Computed single changes to a nanobody against a nucleotidyltransferase-domain protein

The target was a polymerase nucleotidyl transferase domain-containing protein from the Terrabacteria group, possibly shown here as a single domain of a longer protein. The binder was a nanobody, and both chains are numbered sequentially from their first residue. Structures and shifts in binding alike were computed, and none was tested at the bench.

Target sequence: MLAVAEIADGVKEVAADYPVERIELFGSYAQNRATDNSDVDLLVEFTSLAVSLLTLSSLRRNLENRLGVSVDLVHLPLPEGSFLDVGETVMLYER
Starting binder sequence: EVQLVESGGGLVQAGGSLRLSCVASGIESLGPLLAWYRQPPGNERDWVATILKEETKYADSVKGRFTVSRDNAKNTLYLQMNSLEPEDTATYYCWDSQFNIWGQGTLVTVSS

Predicted complex (target, then binder):
């Protein structure tokens, strides 16, 4: 189980190589209720709406490799009209 | 190539039920946040339902009648539609947040 500071360090290292505007942590890690089986849940906003599937897959895989745990990405912004309440978030990276 | 393919649409009488499926291929797993949208003929695409891991949310117009669910082992998202009304007539689309991709849609027609 990772500390939030460890997640932040890994995210900052990886995100620097991608067209990322910001990354926020949500879910069990952000709510301080993570277990050894918990995924790292991230909201990701890119600098452009036109990000390739290869870039998205590469980011997720590199985050998983750097952190050593499964990573779930939610790509922002959401489609119009969506309702999403992830609760509290922790800003990990902002360019 | 990553694809989402919706199926299960068709013609049904008002009061009937349909179950839509959205199957992913070319990826190891669906993302944590998935949604159904619909586009009525001649209208804009409207949000229907969202599932974030196990938590679900619904548009007011479908709440109590539609149920979204997922089967991660099969990389499949479902929409169970009950008590269908003519106003539910639309092309239904699934969406995956991880890849920000849409399916091609499946047409649902509800006759009175």

The site posed a mixed chemical problem. Its centre was a strand ending in D72, L73, V74 and H75, where a charged residue sat beside nonpolar ones. On one side lay a helix carrying L53, L56, S57 and R60. On the other, a loop from P77 to V86 offered prolines, F83 and L84, along with many exposed backbone groups. A binder therefore had to cover greasy patches while giving D41, D72 and R60 suitable polar partners. In the starting model, the binder's L33 and L52 covered V74, L84 and F26, and its K53 paired with D41 and D72. W47, W95 and W102 lay against the loop, while CDR3 residues 97 to 100 ran from the strand to the helix. Each round below changed one residue of the best design so far, called the reference.

The first round tested S97A. S97, in CDR3, touched the target's V74 and shared a backbone-to-backbone hydrogen bond with H75. Next to the reference, the S97A variant was predicted to bind the target worse, so the reference stayed as it was. The model did not place A97 reliably. The change removed only a small hydroxyl, which had made no listed hydrogen bond, so the contacts do not explain the loss.

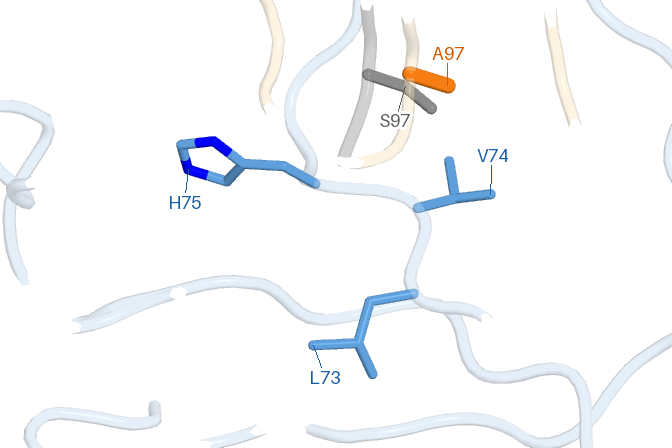
S97A in close-up, with the old side chain in gray, the new one in orange and target residues L73, V74 and H75 in blue. Only one of the repeated predictions is pictured each time, with dashes for its possible hydrogen bonds; a bond that most other predictions lack is treated as absent in the text.

The second round tested P32S. P32, in CDR1, rested against D72 and L73 of the target. The computed verdict on P32S was neutral, and the reference was kept. S32 still touched D72 but no longer L73. Elsewhere, the binder's E28 formed a salt bridge with R60, and the N100 side chain hydrogen-bonded to the backbone of P77. These polar gains may have offset the lost nonpolar contact.

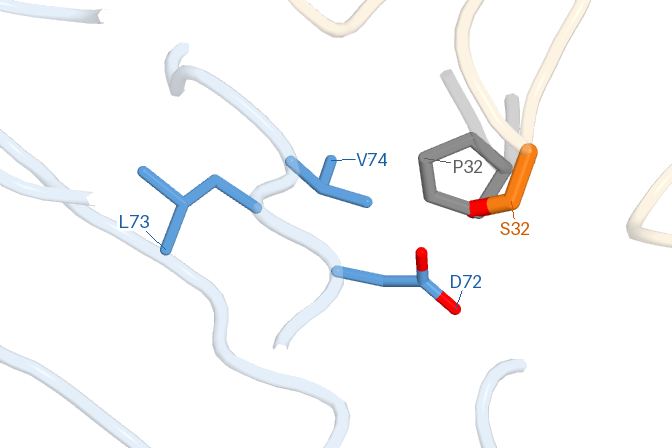
P32S in close-up, with target residues D72, L73 and V74.

The third round tested F99Y. F99, in CDR3, sat against L53 and S57 on the target's helix. Introduced into this binder, F99Y was predicted to be a neutral change for binding, and F99 remained in the reference. Y99 kept L53, lost S57 and gained a hydrogen bond to R60. Q98 gave up its own bond to R60 and bonded instead to the backbone of L73. The likely reason for the even result is that one polar contact was exchanged for another while the ring stayed on L53.

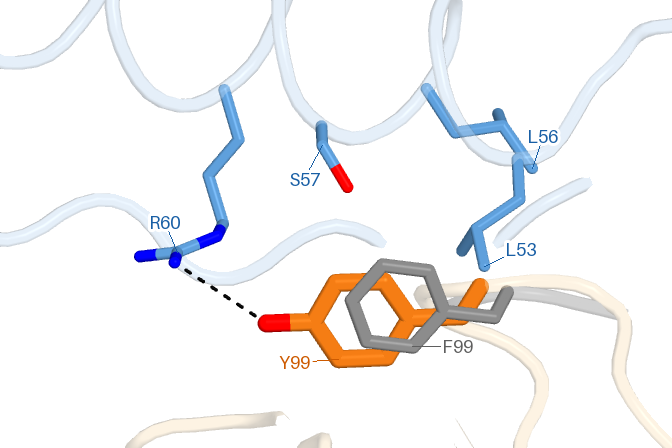
F99Y in close-up, with target residues L53, L56, S57 and R60.

The fourth round tested N100E. N100, near the end of CDR3, lay against the target's H75. Next to the reference, the N100E variant was predicted to bind worse, and it was not carried forward. E100 had no reliable position in the model. A plausible reason is that its negative charge would have to give up water without a dependable partner in return.

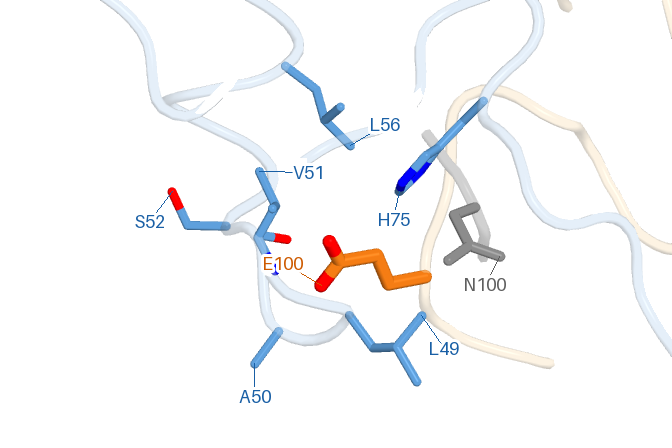
N100E in close-up, laid onto the earlier design's pose, with target residues L49, A50, V51, S52, L56 and H75.

The fifth round tested Q98E. The side chain of Q98, in CDR3, hydrogen-bonded to R60 on the target's helix. The computed verdict on Q98E was neutral, and the reference stayed the same. E98 replaced the hydrogen bond with a salt bridge to the same arginine. Opposite charges suit each other here, but the cost of drawing a charged group out of water may have cancelled the benefit.

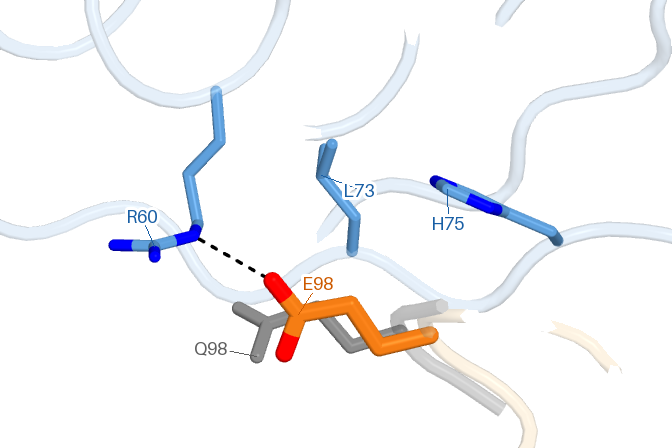
Q98E in close-up, with target residues R60, L73 and H75.

The sixth round tested S97I. S97 was still in contact with V74 and joined to H75 through the backbone. Introduced into this binder, S97I was a predicted setback for binding, and S97 was retained. The model gave no dependable placement for I97. Isoleucine is nonpolar, as is V74, but it is much bulkier than serine, and lack of room is a reasonable though unproven explanation.

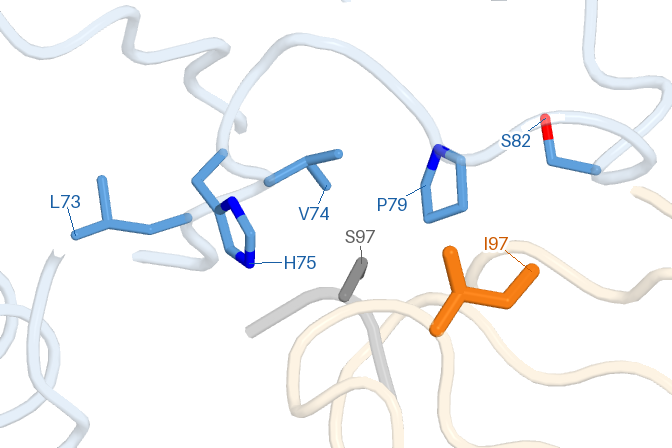
S97I in close-up, with target residues L73, V74, H75, P79 and S82.

The seventh round tested P32Y, at the CDR1 position that contacted D72 and L73. Next to the reference, the P32Y variant was predicted to bind worse, so P32 was kept. Y32 could not be placed with confidence. Tyrosine is much larger than proline or serine, and its ring may have been hard to fit at this spot.

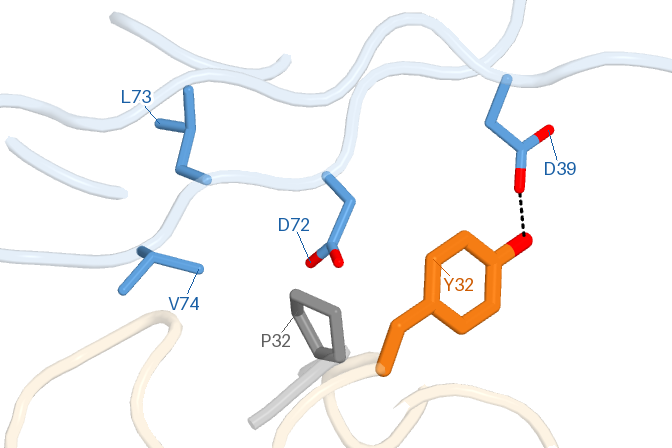
P32Y in close-up, with target residues D39, D72, L73 and V74.

The eighth round tested W95Y. W95, at the start of the CDR3 contacts, lay against P79 in the target's loop. The computed verdict on W95Y was a gain, and the variant became the new reference. Y95 still covered P79, and Q98 now touched L73 and hydrogen-bonded to its backbone. There were losses too: L33 left L84, while S97 lost both V74 and its backbone-to-backbone bond with H75. The smaller aromatic ring may have let CDR3 settle differently, but the mixed contacts do not settle the matter.

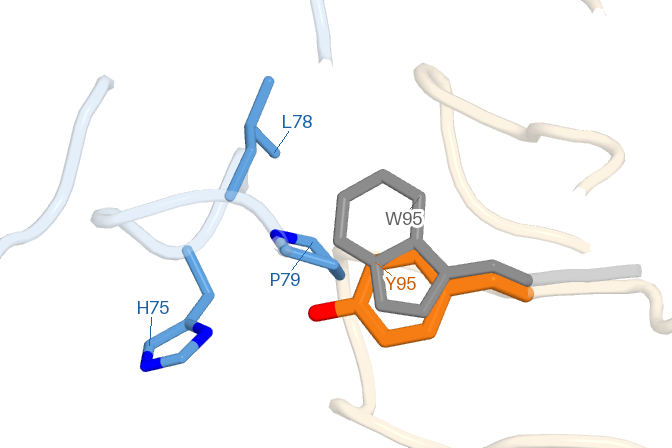
W95Y in close-up, with target residues H75, L78 and P79.

The ninth round tested S97Y on this new reference, in which the S97 side chain hydrogen-bonded to the backbone of H75. Introduced into this binder, S97Y was predicted to be a large setback for binding, and the reference was unchanged. No trustworthy position emerged for Y97. The size of the ring is the likeliest problem, since the position sits close to the target's strand.

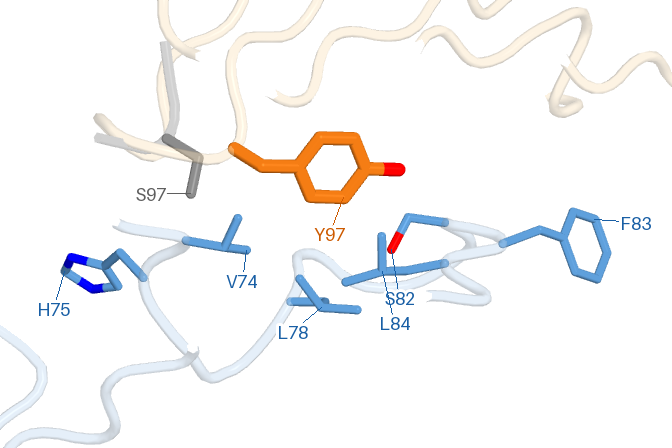
S97Y in close-up, with target residues V74, H75, L78, S82, F83 and L84.

The tenth round tested S97K, replacing the same serine and its side-chain bond to the backbone of H75. Next to the reference, the S97K variant was predicted to bind worse, and S97 stayed. K97 was well supplied with contacts: it lay against H75 and P79 and hydrogen-bonded to the backbones of H75 and P77. Around it, P32 moved from L73 to V74, L33 from L78 to P79, and T50 gained S82, while Y37 lost its bond to the backbone of P79. The long side chain may have disturbed its neighbours more than its own contacts repaid.

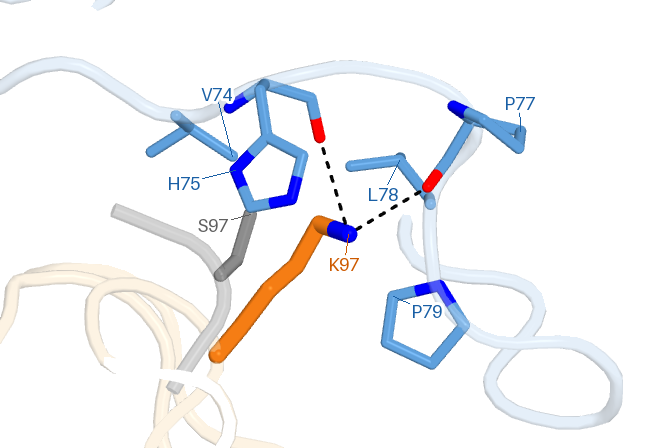
S97K in close-up, with target residues V74, H75, P77, L78 and P79.

The eleventh round tested N100V. N100 touched only H75. The computed verdict on N100V was a large gain, and V100 entered the reference. V100 kept H75 and added L56 on the helix. Nearby, S97 regained its backbone-to-backbone bond with H75, and the backbone of Q98 also bonded to H75. A nonpolar side chain probably suits the patch beside L56 better than the polar asparagine did.

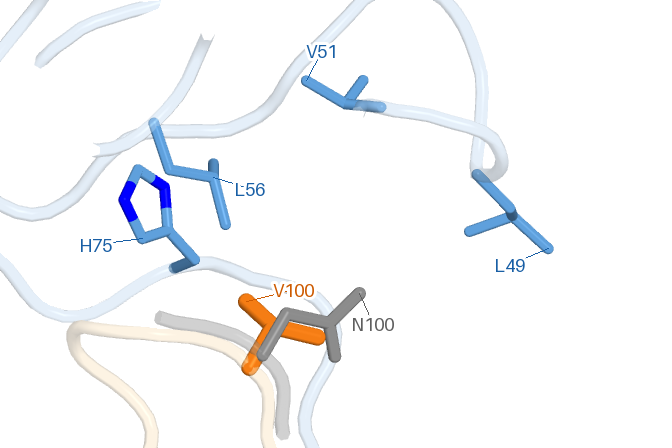
N100V in close-up, with target residues L49, V51, L56 and H75.

The twelfth round tested L33Y. L33, in CDR1, was nestled against V74 and L78. Introduced into this binder, L33Y was a predicted improvement for binding, and it was carried forward. Y33 held both contacts, added L84 and hydrogen-bonded to the backbone of F83. K53 also came against D41, while Y37 lost its bond to the backbone of P79. Tyrosine probably fits because its ring can cover nonpolar residues while its hydroxyl satisfies an exposed backbone group.

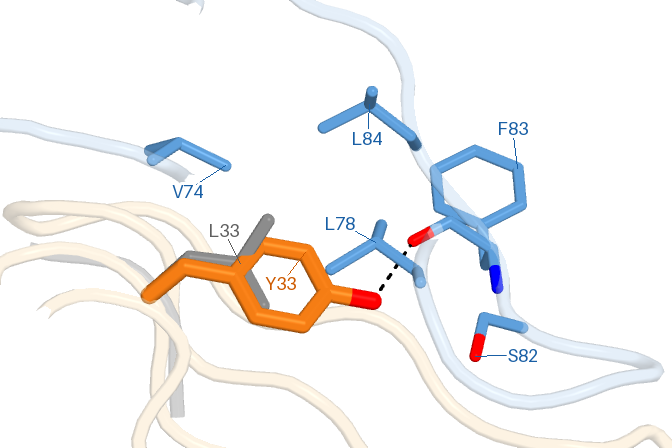
L33Y in close-up, with target residues V74, L78, S82, F83 and L84.

The thirteenth round returned to P32Y, now on a reference with Y33, Y95 and V100. P32 still touched D72 and L73. Next to the reference, the P32Y variant was predicted to bind far worse, and P32 was kept. This time the tyrosine was placed: it hydrogen-bonded to D39 and lay against D72, but contact with L73 was gone and K53 lost its salt bridge with D72. The bulky ring may have cost the site a valuable charge pair.

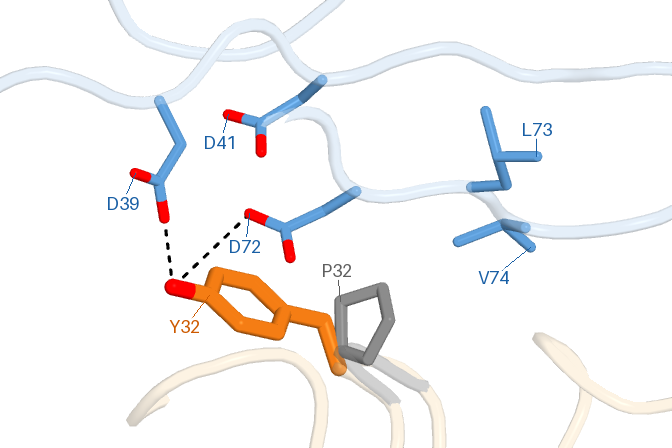
P32Y in close-up on the later reference, with target residues D39, D41, D72, L73 and V74.

The fourteenth round tested L52W. L52, in CDR2, packed against F26 in one of the target's strands. The computed verdict on L52W was a large loss, and L52 remained. W52 itself touched more of the target, reaching F26, D41, V74 and L84, and Y37 gained hydrogen bonds to the backbones of P79 and E80. However, P32 lost L73, Y33 lost V74 and K53 lost its packing on D41. Tryptophan was probably large enough to crowd out its neighbours.

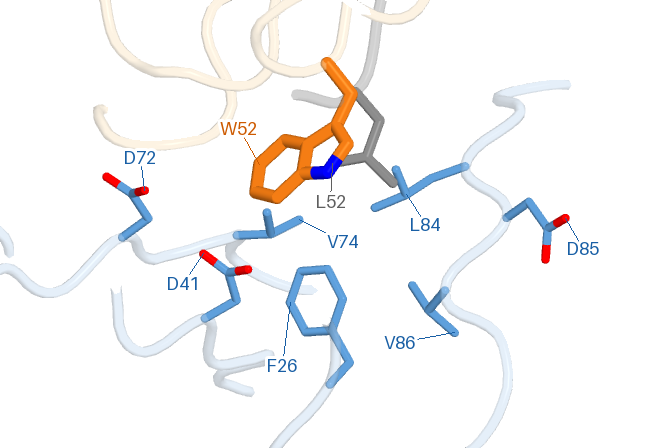
L52W in close-up, with target residues F26, D41, D72, V74, L84, D85 and V86.

The fifteenth round tested Q98R. Q98 now lay against R60 and L73, with its side chain bonded to the backbone of L73 and its own backbone bonded to H75. Introduced into this binder, Q98R was a predicted setback for binding, and Q98 was kept. R98 formed a salt bridge with D72 and retained the backbone bond to H75, but it stood close to the positively charged R60. S97 lost its backbone-to-backbone bond with H75, and V100 lost L56. Repulsion between the two arginines is a likely contributor.

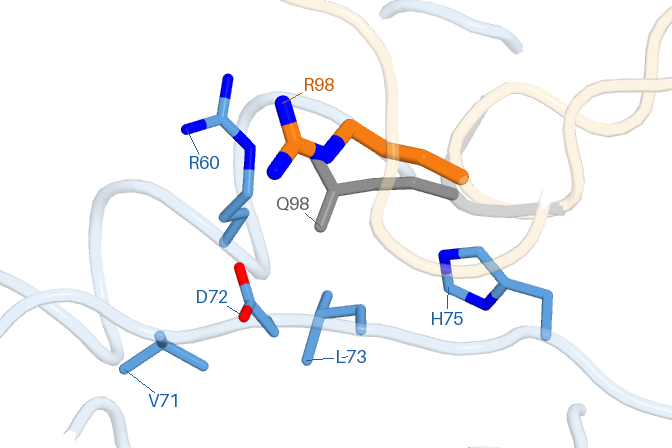
Q98R in close-up, with target residues R60, V71, D72, L73 and H75.

The sixteenth round tested K57L. K57, in CDR2, lay along F83 in the target's loop. Next to the reference, the K57L variant was predicted to bind far worse, so K57 stayed. L57 touched the same phenylalanine, and no other contact was seen to change. Nothing in the modelled contacts accounts for so large a loss.

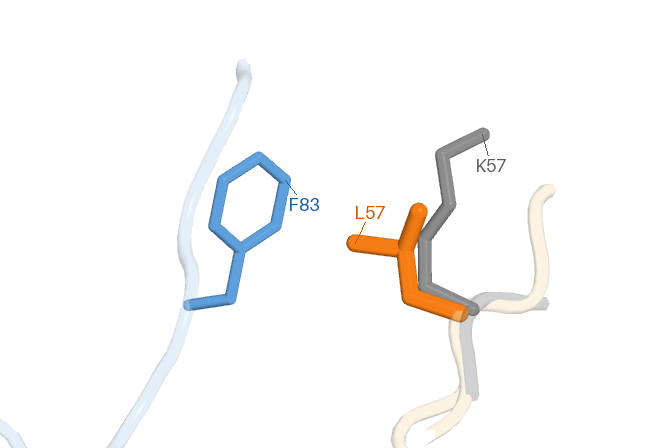
K57L in close-up, with target residue F83.

The seventeenth round tested L52V, at the CDR2 position packed on F26. The computed verdict on L52V was a large loss, and the reference stayed put. V52 made only faint contact with F26 and V86, and W47 lost S82. Valine is shorter than leucine and probably left the nonpolar surface poorly filled.

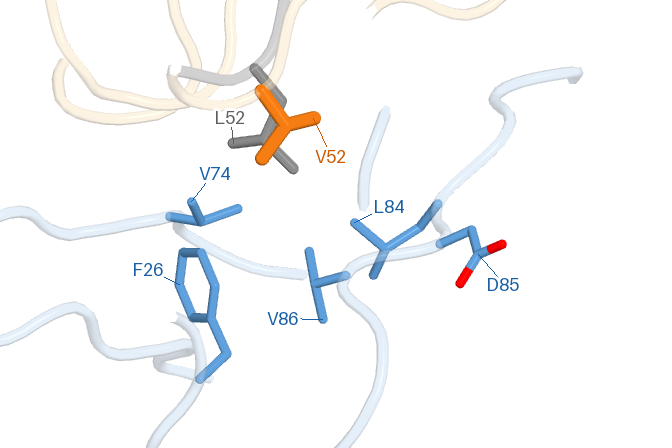
L52V in close-up, with target residues F26, V74, L84, D85 and V86.

The eighteenth round tested S97D. S97 again touched V74 and shared the backbone-to-backbone bond with H75. Introduced into this binder, S97D was predicted to be a large setback for binding, and S97 was retained. D97 bonded to both the side chain and the backbone of H75 and lay against H75 and L78. In exchange, it lost V74 and the backbone-to-backbone bond, while V2 lost L53, P32 lost L73 and W47 lost S82. Placing a negative charge among nonpolar residues may have cost more than the new hydrogen bonds returned.

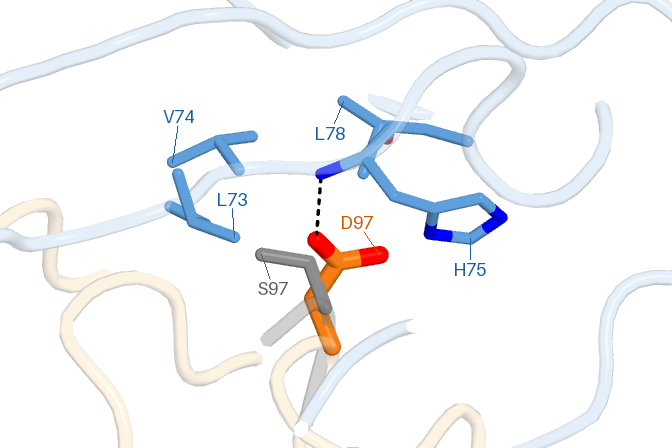
S97D in close-up, with target residues L73, V74, H75 and L78.

The best design overall was the reference carrying W95Y + N100V + L33Y, predicted to bind far better than the starting nanobody.

Final binder sequence: EVQLVESGGGLVQAGGSLRLSCVASGIESLGPYLAWYRQPPGNERDWVATILKEETKYADSVKGRFTVSRDNAKNTLYLQMNSLEPEDTATYYCYDSQFVIWGQGTLVTVSS

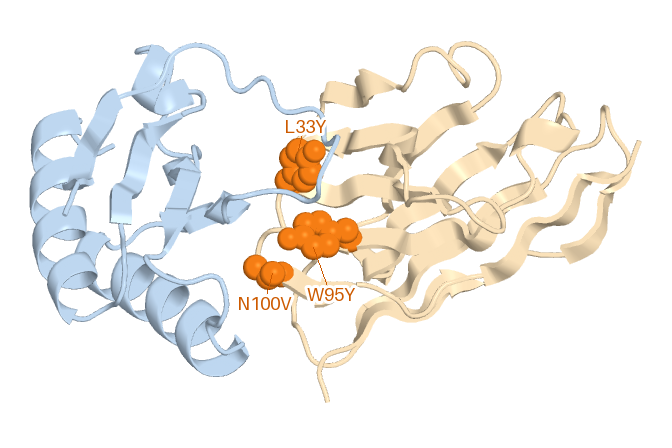
The whole final complex, with the target in pale blue, the binder in pale orange and the side chains that differ from the start shown as orange spheres.

Taken together, the predictions favor a binder that lays compact, well-fitted side chains along the target's central strand and places nonpolar or aromatic groups on either side. Position 97, facing V74 and H75, favored serine: alanine, isoleucine, tyrosine, lysine and aspartate were all predicted to be worse, even when they made new contacts. Position 100, near L56 and H75, favored nonpolar valine over asparagine, while glutamate fell below asparagine. Position 52, against F26, wanted the intermediate size of leucine, with both the shorter valine and the larger tryptophan costing heavily.

Tyrosine was favored over leucine at position 33, where it could cover V74, L78 and L84 and also reach the backbone of F83. It was likewise favored over tryptophan at position 95, against P79, though the contacts left the reason uncertain. Position 99 accepted phenylalanine or tyrosine against L53. Position 32 tolerated proline or serine beside D72, but tyrosine was predicted to be worse on both references tried.

Charge needed care. Near R60, position 98 accepted glutamine or glutamate, whereas arginine was unfavorable. K53, paired with D41 and D72, was never varied, but its salt bridges make a positive charge a sensible choice there. K57 was strongly preferred to leucine for reasons the model does not show. V2, Y37, W47 and W102 also lined the final interface, but they were not tested by substitution. The broader lesson is to judge a change by what it does to its neighbours as well as by its own contacts: several side chains that touched more of the target were still predicted to weaken binding.